Designing a nanobody against an actinomycete tail terminator

The target is a tail terminator from Actinomycetes, possibly a single domain of it: MRPFVFGDAEASVLAYLRDKMPELASGTDFPVTEPSAPYLVVRRYGGNYRPPAIDYARFSIETWCTSRSLAQDTLQAALGWLFVAHLENRTYTALDGTLLPRITKVFVESGPQYFPDGVSTEHRWISTVAVYMRALESHEP

The starting binder is a 114-residue nanobody, numbered sequentially along its chain: QVQLVESGGGLVQAGGSLRLSCAASGSLSSGTPIGWYRQAPGKQRELVAAILYKDKTEYADSVKGRFTLSRDNAKNTVYLQMNSLKPEDTAVYYCNVLTQGGYWGQGTQVTVSS

Predicted complex (target, then binder):
């Protein structure tokens, strides 16, 4: 019997969104240089491992842009892609060759909310989602 | 909040076609993701098709190739064209904004006879 391996859920969500929105700059932290185009940040803030194979992960998804409406549209687009992720049985690979966990279900915990930074001239929209991630069975590497 | 109203259901023979309509009663941005769900008796509601930002479409495997989504921005309406219908497509069909949880319309009944 091969054990299940819990993977990097944050990397999985980011890899999925980069595949579906390839022109969108994205990361796990805001870039040092503020971009003029939309930028998306994915951060895991919680959740629980549910052995043997389920990771129940909670994420903040936020978008930044000099245009308020484009930041909002970008967040809506990203959430839309996340909600349909379970229709696709695709697994992504991290840069080091590690298989990333598969997204199996997505729930919105809080819908898009305008949440501007008090210092920056950039507009920010934030949503929180819960994601069920399925670990993959280990295989002979 | 946007209210969506489903219509276009009915009784059809297997192999037939129907077109469902999802009409918005409020303002709906062109990027708002809209999904069609269905629920057969005793089963959970399932997503069957979605139209996303820039009119990208995704389908459940069970309907891929048979169902087609489109959007008419002038009428503020999303259409689900259902072809080659099968008895297992029998269900109440609902549309909803994917990012807006908790509120469902009456739906529209689709019944496919063998």
């Amino acid at each position: 019997m091969r054990p299940f391996v819990f993977g990097d859920a944050e990397a999985s969500v980011l890899a999925y969104l980069r595949d579906k929105m390839p022109e969108l700059a994205s990361g796990t932290d805001f870039p040092v240089t503020e971009p003029s185009a939309p930028y998306l940040v994915v951060r895991r803030y919680g959740g629980n491992y549910r052995p043997p194979a389920i990771d129940y992960a909670r994420f903040s998804i936020e978008t930044w842009c000099t245009s308020r409406s484009l930041a909002q549209d970008t967040l809506q687009a990203a959430l839309g892609w996340l909600f349909v992720a379970h229709l696709e049985n695709r697994t992504y690979t991290a840069l080091d060759g590690t298989l990333l966990p598969r997204i199996t279900k997505v729930f919105v915990e809080s819908g898009p909310q305008y949440f501007p930074d008090g210092v920056s001239t950039e507009h920010r929209w934030i949503s929180t989602v819960a994601v069920y991630m399925r670990a993959l069975e280990s295989h002979e590497p | 909040q946007v209210q969506l109203v489903e219509s276009g259901g009915g009784l059809v023979q297997a192999g037939g076609s129907l077109r469902l309509s999802c009409a918005a009663s409020g303002s709906l941005s062109s990027g708002t993701p809209i999904g069609w769900y269905r629920q057969a008796p005793g089963k959970q509601r399932e997503l069957v098709a979605a139209i996303l930002y820039k009119d990208k479409t995704e389908y459940a495997d069970s309907v891929k190739g048979r169902f087609t989504l489109s959007r008419d921005n002038a009428k503020n309406t999303v259409y689900l064209q259902m072809n080659s219908l099968k008895p297992e497509d029998t269900a109440v069909y609902y549309c909803n904004v994917l990012t807006q949880g908790g509120y469902w319309g009456q739906g529209t009944q689709v019944t496919v006879s063998s």

The site is mostly helical and includes target residues Asp73, Gln76, Ala77, Leu79, Gly80, Trp81, Phe83, Val84 and Leu87. The binder meets it with Pro33 in CDR1, Leu52, Tyr53, Lys56 and Glu58 in CDR2, Leu98 and Thr99 in CDR3, and framework Leu47. All structures and binding changes here are computed, not measured in a laboratory. Each candidate is compared with the parent, the best design so far.

Problem. Assess whether glutamate in place of the binder's Tyr53 is likely to gain or lose affinity.

Solution. It is likely to gain affinity. Tyr53 packs against the target's Asp73 and Ala77. Glutamate gives up Asp73, keeps Ala77 and forms a hydrogen bond with target Trp81. Its carboxylate can accept a bond from the indole NH, which may explain the gain. This candidate becomes the parent.

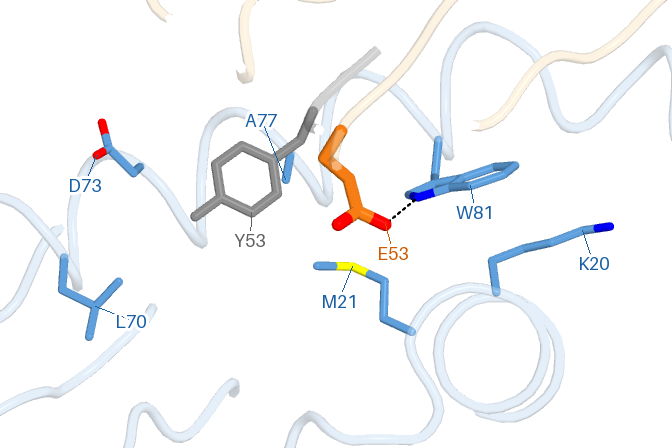
Glutamate in place of Tyr53 near target Ala77 and Trp81, with the old side chain gray, the new one orange and target residues blue. These views use one predicted model apiece and draw its polar contacts as dashes; a bond that most other predictions lack is treated as absent in the text.

Problem. Predict how isoleucine in place of the binder's Leu52 affects complex formation.

Solution. Complex formation is predicted to be disfavoured. Leucine lies against target Gly80, Trp81 and Val84, whereas isoleucine meets Val84 and Leu87 in a different binding pose. Both are hydrophobic, so branching closer to the backbone may be what spoils the fit. Leucine stays.

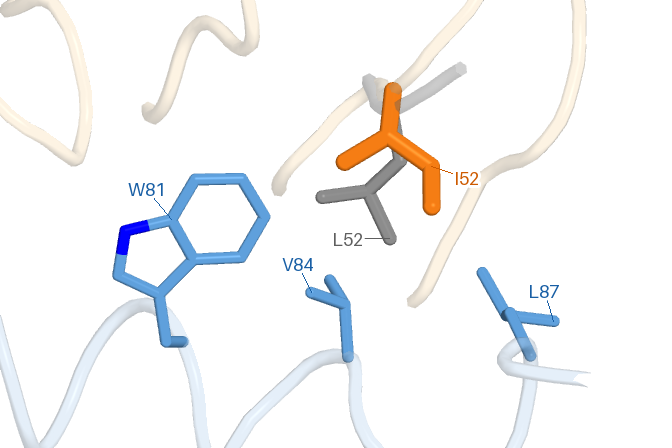
Isoleucine in place of Leu52 near target Trp81, Val84 and Leu87, with the parent overlaid on the new pose.

Problem. Claim: a candidate with tyrosine in place of the binder's Pro33 and glutamate in place of Leu52 binds about as well as the parent. True or false?

Solution. False; it is predicted to bind far worse, with no reliable placement on the target. Both original residues touch target Gly80, which has no side chain and allows a close approach. A bulky ring could crowd that spot and a carboxylate could be buried unpaired, but the two effects cannot be separated.

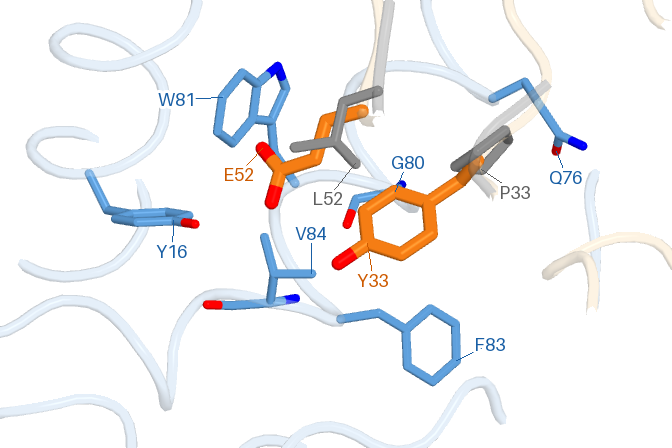
Tyrosine in place of Pro33 and glutamate in place of Leu52, overlaid on the parent's pose near target Gly80, Trp81 and Val84.

Problem. Is the candidate with arginine in place of the binder's Leu52 a stronger binder?

Solution. No, it is predicted to be much weaker, and its position on the target is uncertain. The patch that leucine covers, target Gly80, Trp81 and Val84, is largely nonpolar and probably cannot accommodate a long, charged side chain.

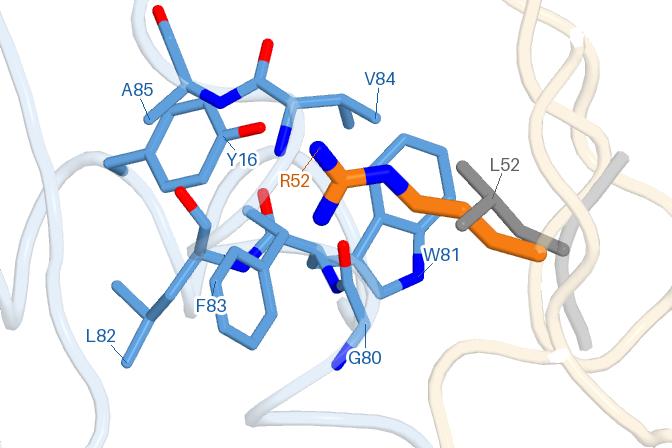
Arginine in place of Leu52, overlaid on the parent's pose near target Gly80, Trp81 and Val84.

Problem. Assess the likely change in affinity with glutamate in place of the binder's Pro33 and phenylalanine in place of Leu98.

Solution. A large loss is likely, and no dependable complex emerges. In the parent, Pro33 rests on target Gly80 and Leu98 on target Phe83. Charge at the first position or a rigid ring at the second could be responsible.

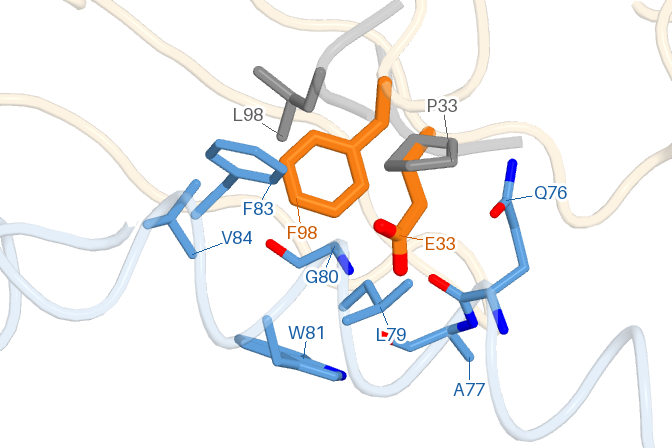
Glutamate in place of Pro33 and phenylalanine in place of Leu98, overlaid on the parent's pose near target Gly80 and Phe83.

Problem. Predict the effect on complex formation of tyrosine in place of the binder's Leu52 together with alanine in place of Thr99.

Solution. Complex formation is predicted to be strongly disfavoured, leaving the pose unresolved. Tyrosine may be too large for leucine's place against target Gly80, Trp81 and Val84. Alanine lacks the hydroxyl and bulk with which Thr99 hydrogen-bonds to target Gln76 and touches Leu79. Either edit could account for the loss.

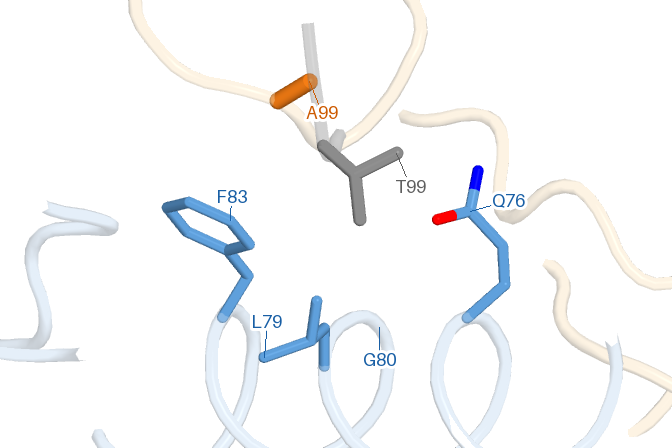
Alanine in place of Thr99, overlaid on the parent's pose near target Gln76 and Leu79.

Problem. Claim: lysine in place of the binder's Pro33 leaves binding about equal. True or false?

Solution. False; predicted binding is far worse, without a trustworthy pose. This edit isolates position 33 and suggests that the space facing target Gly80 is too tight, or too poorly hydrated, for a long, charged side chain.

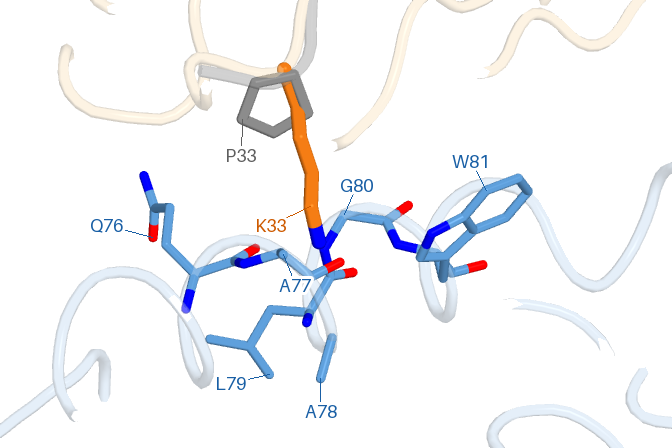
Lysine in place of Pro33, overlaid on the parent's pose near target Gln76, Ala77 and Gly80.

Problem. Does valine in place of the binder's Pro33 make a stronger binder?

Solution. No, it is predicted to be weaker, though the loss is milder than with lysine. Valine touches target Gly80 just as proline does, so the contacts do not explain the result. Proline stays.

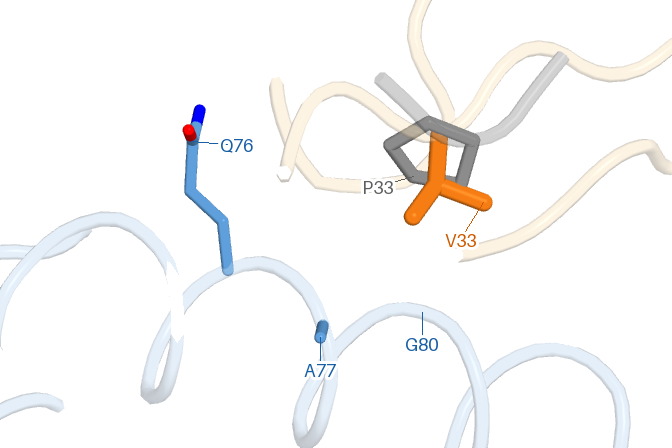
Valine in place of Pro33 near target Gln76, Ala77 and Gly80.

Problem. Assess whether serine in place of the binder's Gly31, with alanine in place of Pro33, is likely to gain or lose affinity.

Solution. The candidate is likely to gain affinity. Gly31 in CDR1 has no lasting contact with the target, while serine reaches its Asp73. Alanine only grazes target Gly80, where proline packed. The added contact or the reduced bulk may help, but neither edit can be credited alone. Both enter the parent.

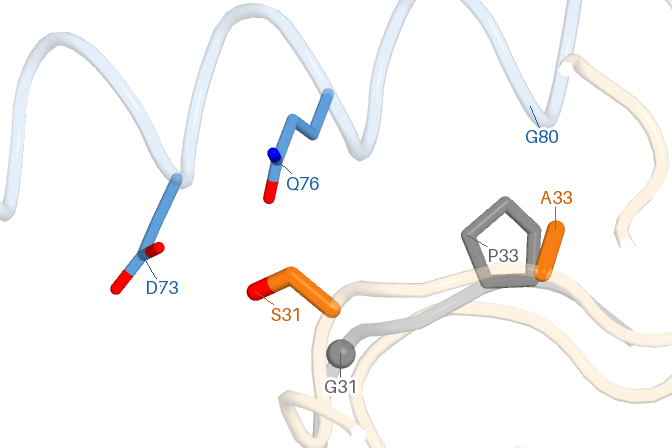
Serine in place of Gly31 and alanine in place of Pro33 near target Asp73, Gln76 and Gly80.

Problem. Predict how aspartate in place of the binder's Leu98 affects complex formation.

Solution. It is predicted to be strongly disfavoured, and the binder cannot be placed with confidence. Leucine covers the ring of target Phe83. Aspartate is shorter and costly to strip of water, so it is probably a poor partner for that hydrophobic surface.

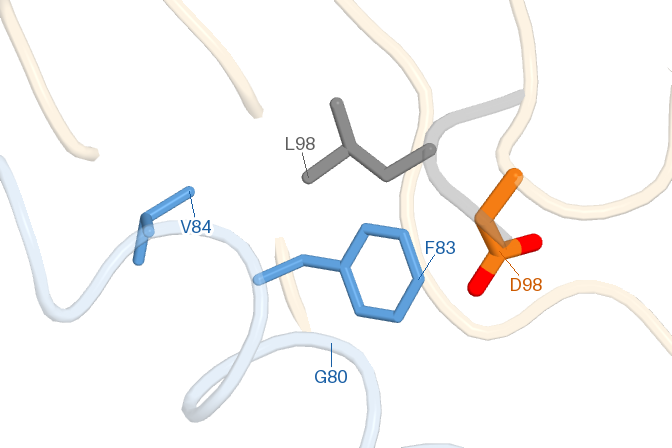
Aspartate in place of Leu98, overlaid on the parent's pose near target Phe83 and Val84.

Problem. Claim: with valine in place of the binder's Thr99, candidate and parent bind about equally. True or false?

Solution. False; the candidate is predicted to bind better. In this parent, threonine touches target Leu79 and Phe83, without its earlier hydrogen bond to Gln76. Valine touches Leu79 and Val108, on a target strand. Exchanging a hydroxyl for a methyl group keeps the shape and probably suits these nonpolar neighbours. Although binder Glu58 loses contact with target Val84, this candidate becomes the parent.

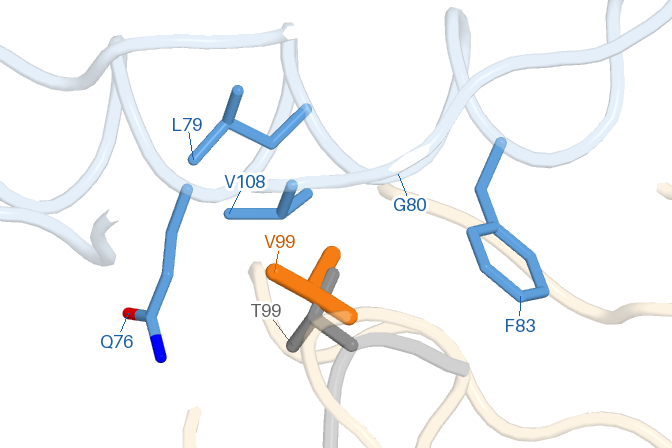
Valine in place of Thr99 near target Leu79, Phe83 and Val108.

Problem. Is the candidate with alanine in place of the binder's Ser31 a stronger binder?

Solution. No, it is predicted to be weaker. In the current parent, serine touches target Asp73 and also hydrogen-bonds to Gln76. Alanine keeps the Asp73 contact but cannot make that bond, which suggests that the hydroxyl matters. Serine stays.

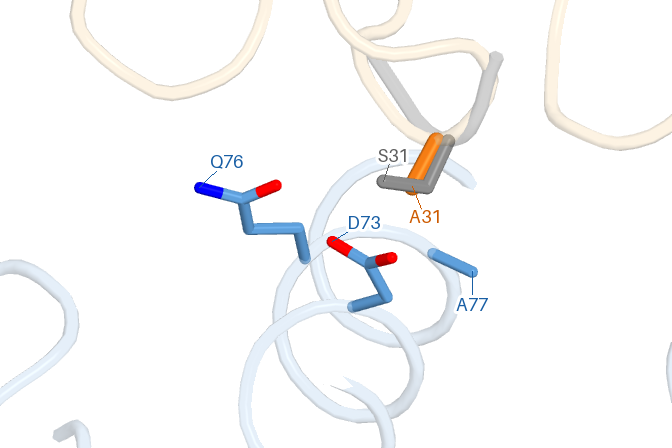
Alanine in place of Ser31 near target Asp73 and Gln76.

Problem. Assess the likely change in affinity with isoleucine in place of the binder's Leu52 and alanine in place of Val99.

Solution. A large loss is likely. This time isoleucine retains leucine's contacts with target Gly80, Trp81 and Val84. Alanine only brushes Leu79, Phe83 and Val108, and binder Lys54 loses a salt bridge to target Glu23. Looser packing at position 99 is a plausible cause, but isoleucine alone was unfavourable in an earlier parent, so both edits may contribute.

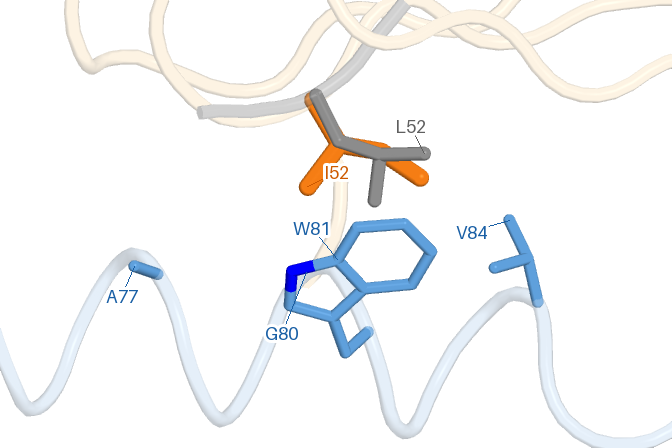
Isoleucine in place of Leu52 near target Gly80, Trp81 and Val84.

Problem. Predict the effect on complex formation of alanine in place of the binder's Ser31 together with arginine in place of Tyr59.

Solution. Complex formation is predicted to be strongly disfavoured, with no convincing pose. Removing serine's bond to target Gln76 cost less on its own, so arginine probably adds to the loss. Tyr59 in CDR2 merely skims target Leu87, so its contacts do not explain why.

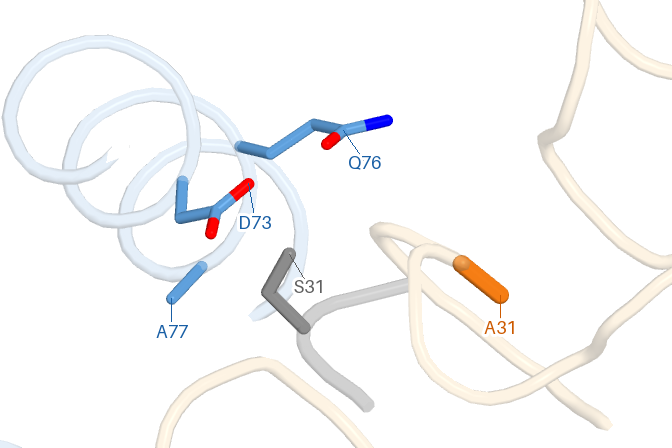
Alanine in place of Ser31, overlaid on the parent's pose near target Asp73 and Gln76.

Problem. Claim: tyrosine in place of the binder's Glu53 leaves binding about equal. True or false?

Solution. False; predicted binding is far worse, and the pose becomes uncertain. Glutamate lies against target Ala77 and Trp81 and hydrogen-bonds to the latter. Restoring the starting tyrosine removes that carboxylate, supporting the idea that its bond helps anchor CDR2.

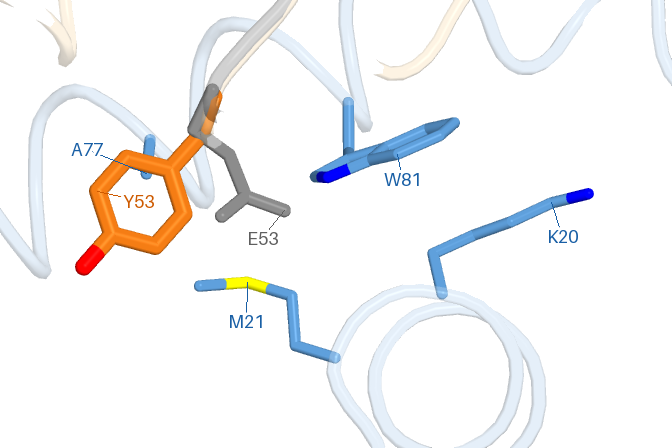
Tyrosine in place of Glu53, overlaid on the parent's pose near target Ala77 and Trp81.

Problem. Does histidine in place of the binder's Lys56 make a stronger binder?

Solution. No, it is predicted to bind about as well. Histidine keeps lysine's packing against target Trp81 but loses its hydrogen bond to the backbone of target Lys20. Binder Glu58 regains contact with Val84, which may compensate. The parent keeps lysine.

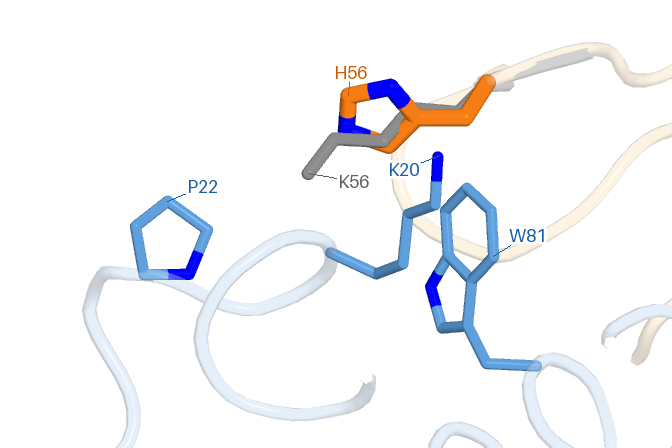
Histidine in place of Lys56 near target Lys20 and Trp81.

The best design carries Ser31, Ala33, Glu53 and Val99. It is predicted to bind far better than the starting nanobody, although confidence in its interface is only moderate.

Its sequence is: QVQLVESGGGLVQAGGSLRLSCAASGSLSSSTAIGWYRQAPGKQRELVAAILEKDKTEYADSVKGRFTLSRDNAKNTVYLQMNSLKPEDTAVYYCNVLVQGGYWGQGTQVTVSS

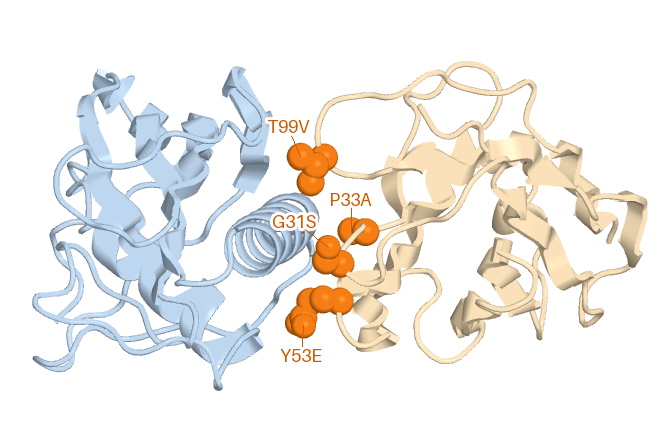
The final complex, with the target pale blue, the binder pale orange and side chains that differ from the start as orange spheres.

The predictions favour a fitted hydrophobic centre on this target: binder Leu52 against Gly80, Trp81 and Val84, Leu98 against Phe83, and Val99 against Leu79 and Val108. Around it, they favour binder Ser31 hydrogen-bonding to Gln76 and Glu53 to Trp81. Position 33, facing target Gly80, seems best kept small, though alanine appears only alongside the change at 31. Position 56 accepts lysine or histidine.

At the rim, the modelled binder pairs Lys54 with target Glu23, Glu58 with target Lys20 and Asp61 with target Asn89, while Glu58 also sits near the like-charged target Glu88. No edit tests those binder positions directly.

The predictions argue against charged side chains at binder positions 33, 52 and 98, against valine at 33 or even isoleucine at 52, and against removing the hydrogen-bonding groups of Ser31 and Glu53. Large rings at 33, 52 and 98, alanine at 99 and arginine at 59 also look unfavourable, but that evidence comes only from paired edits.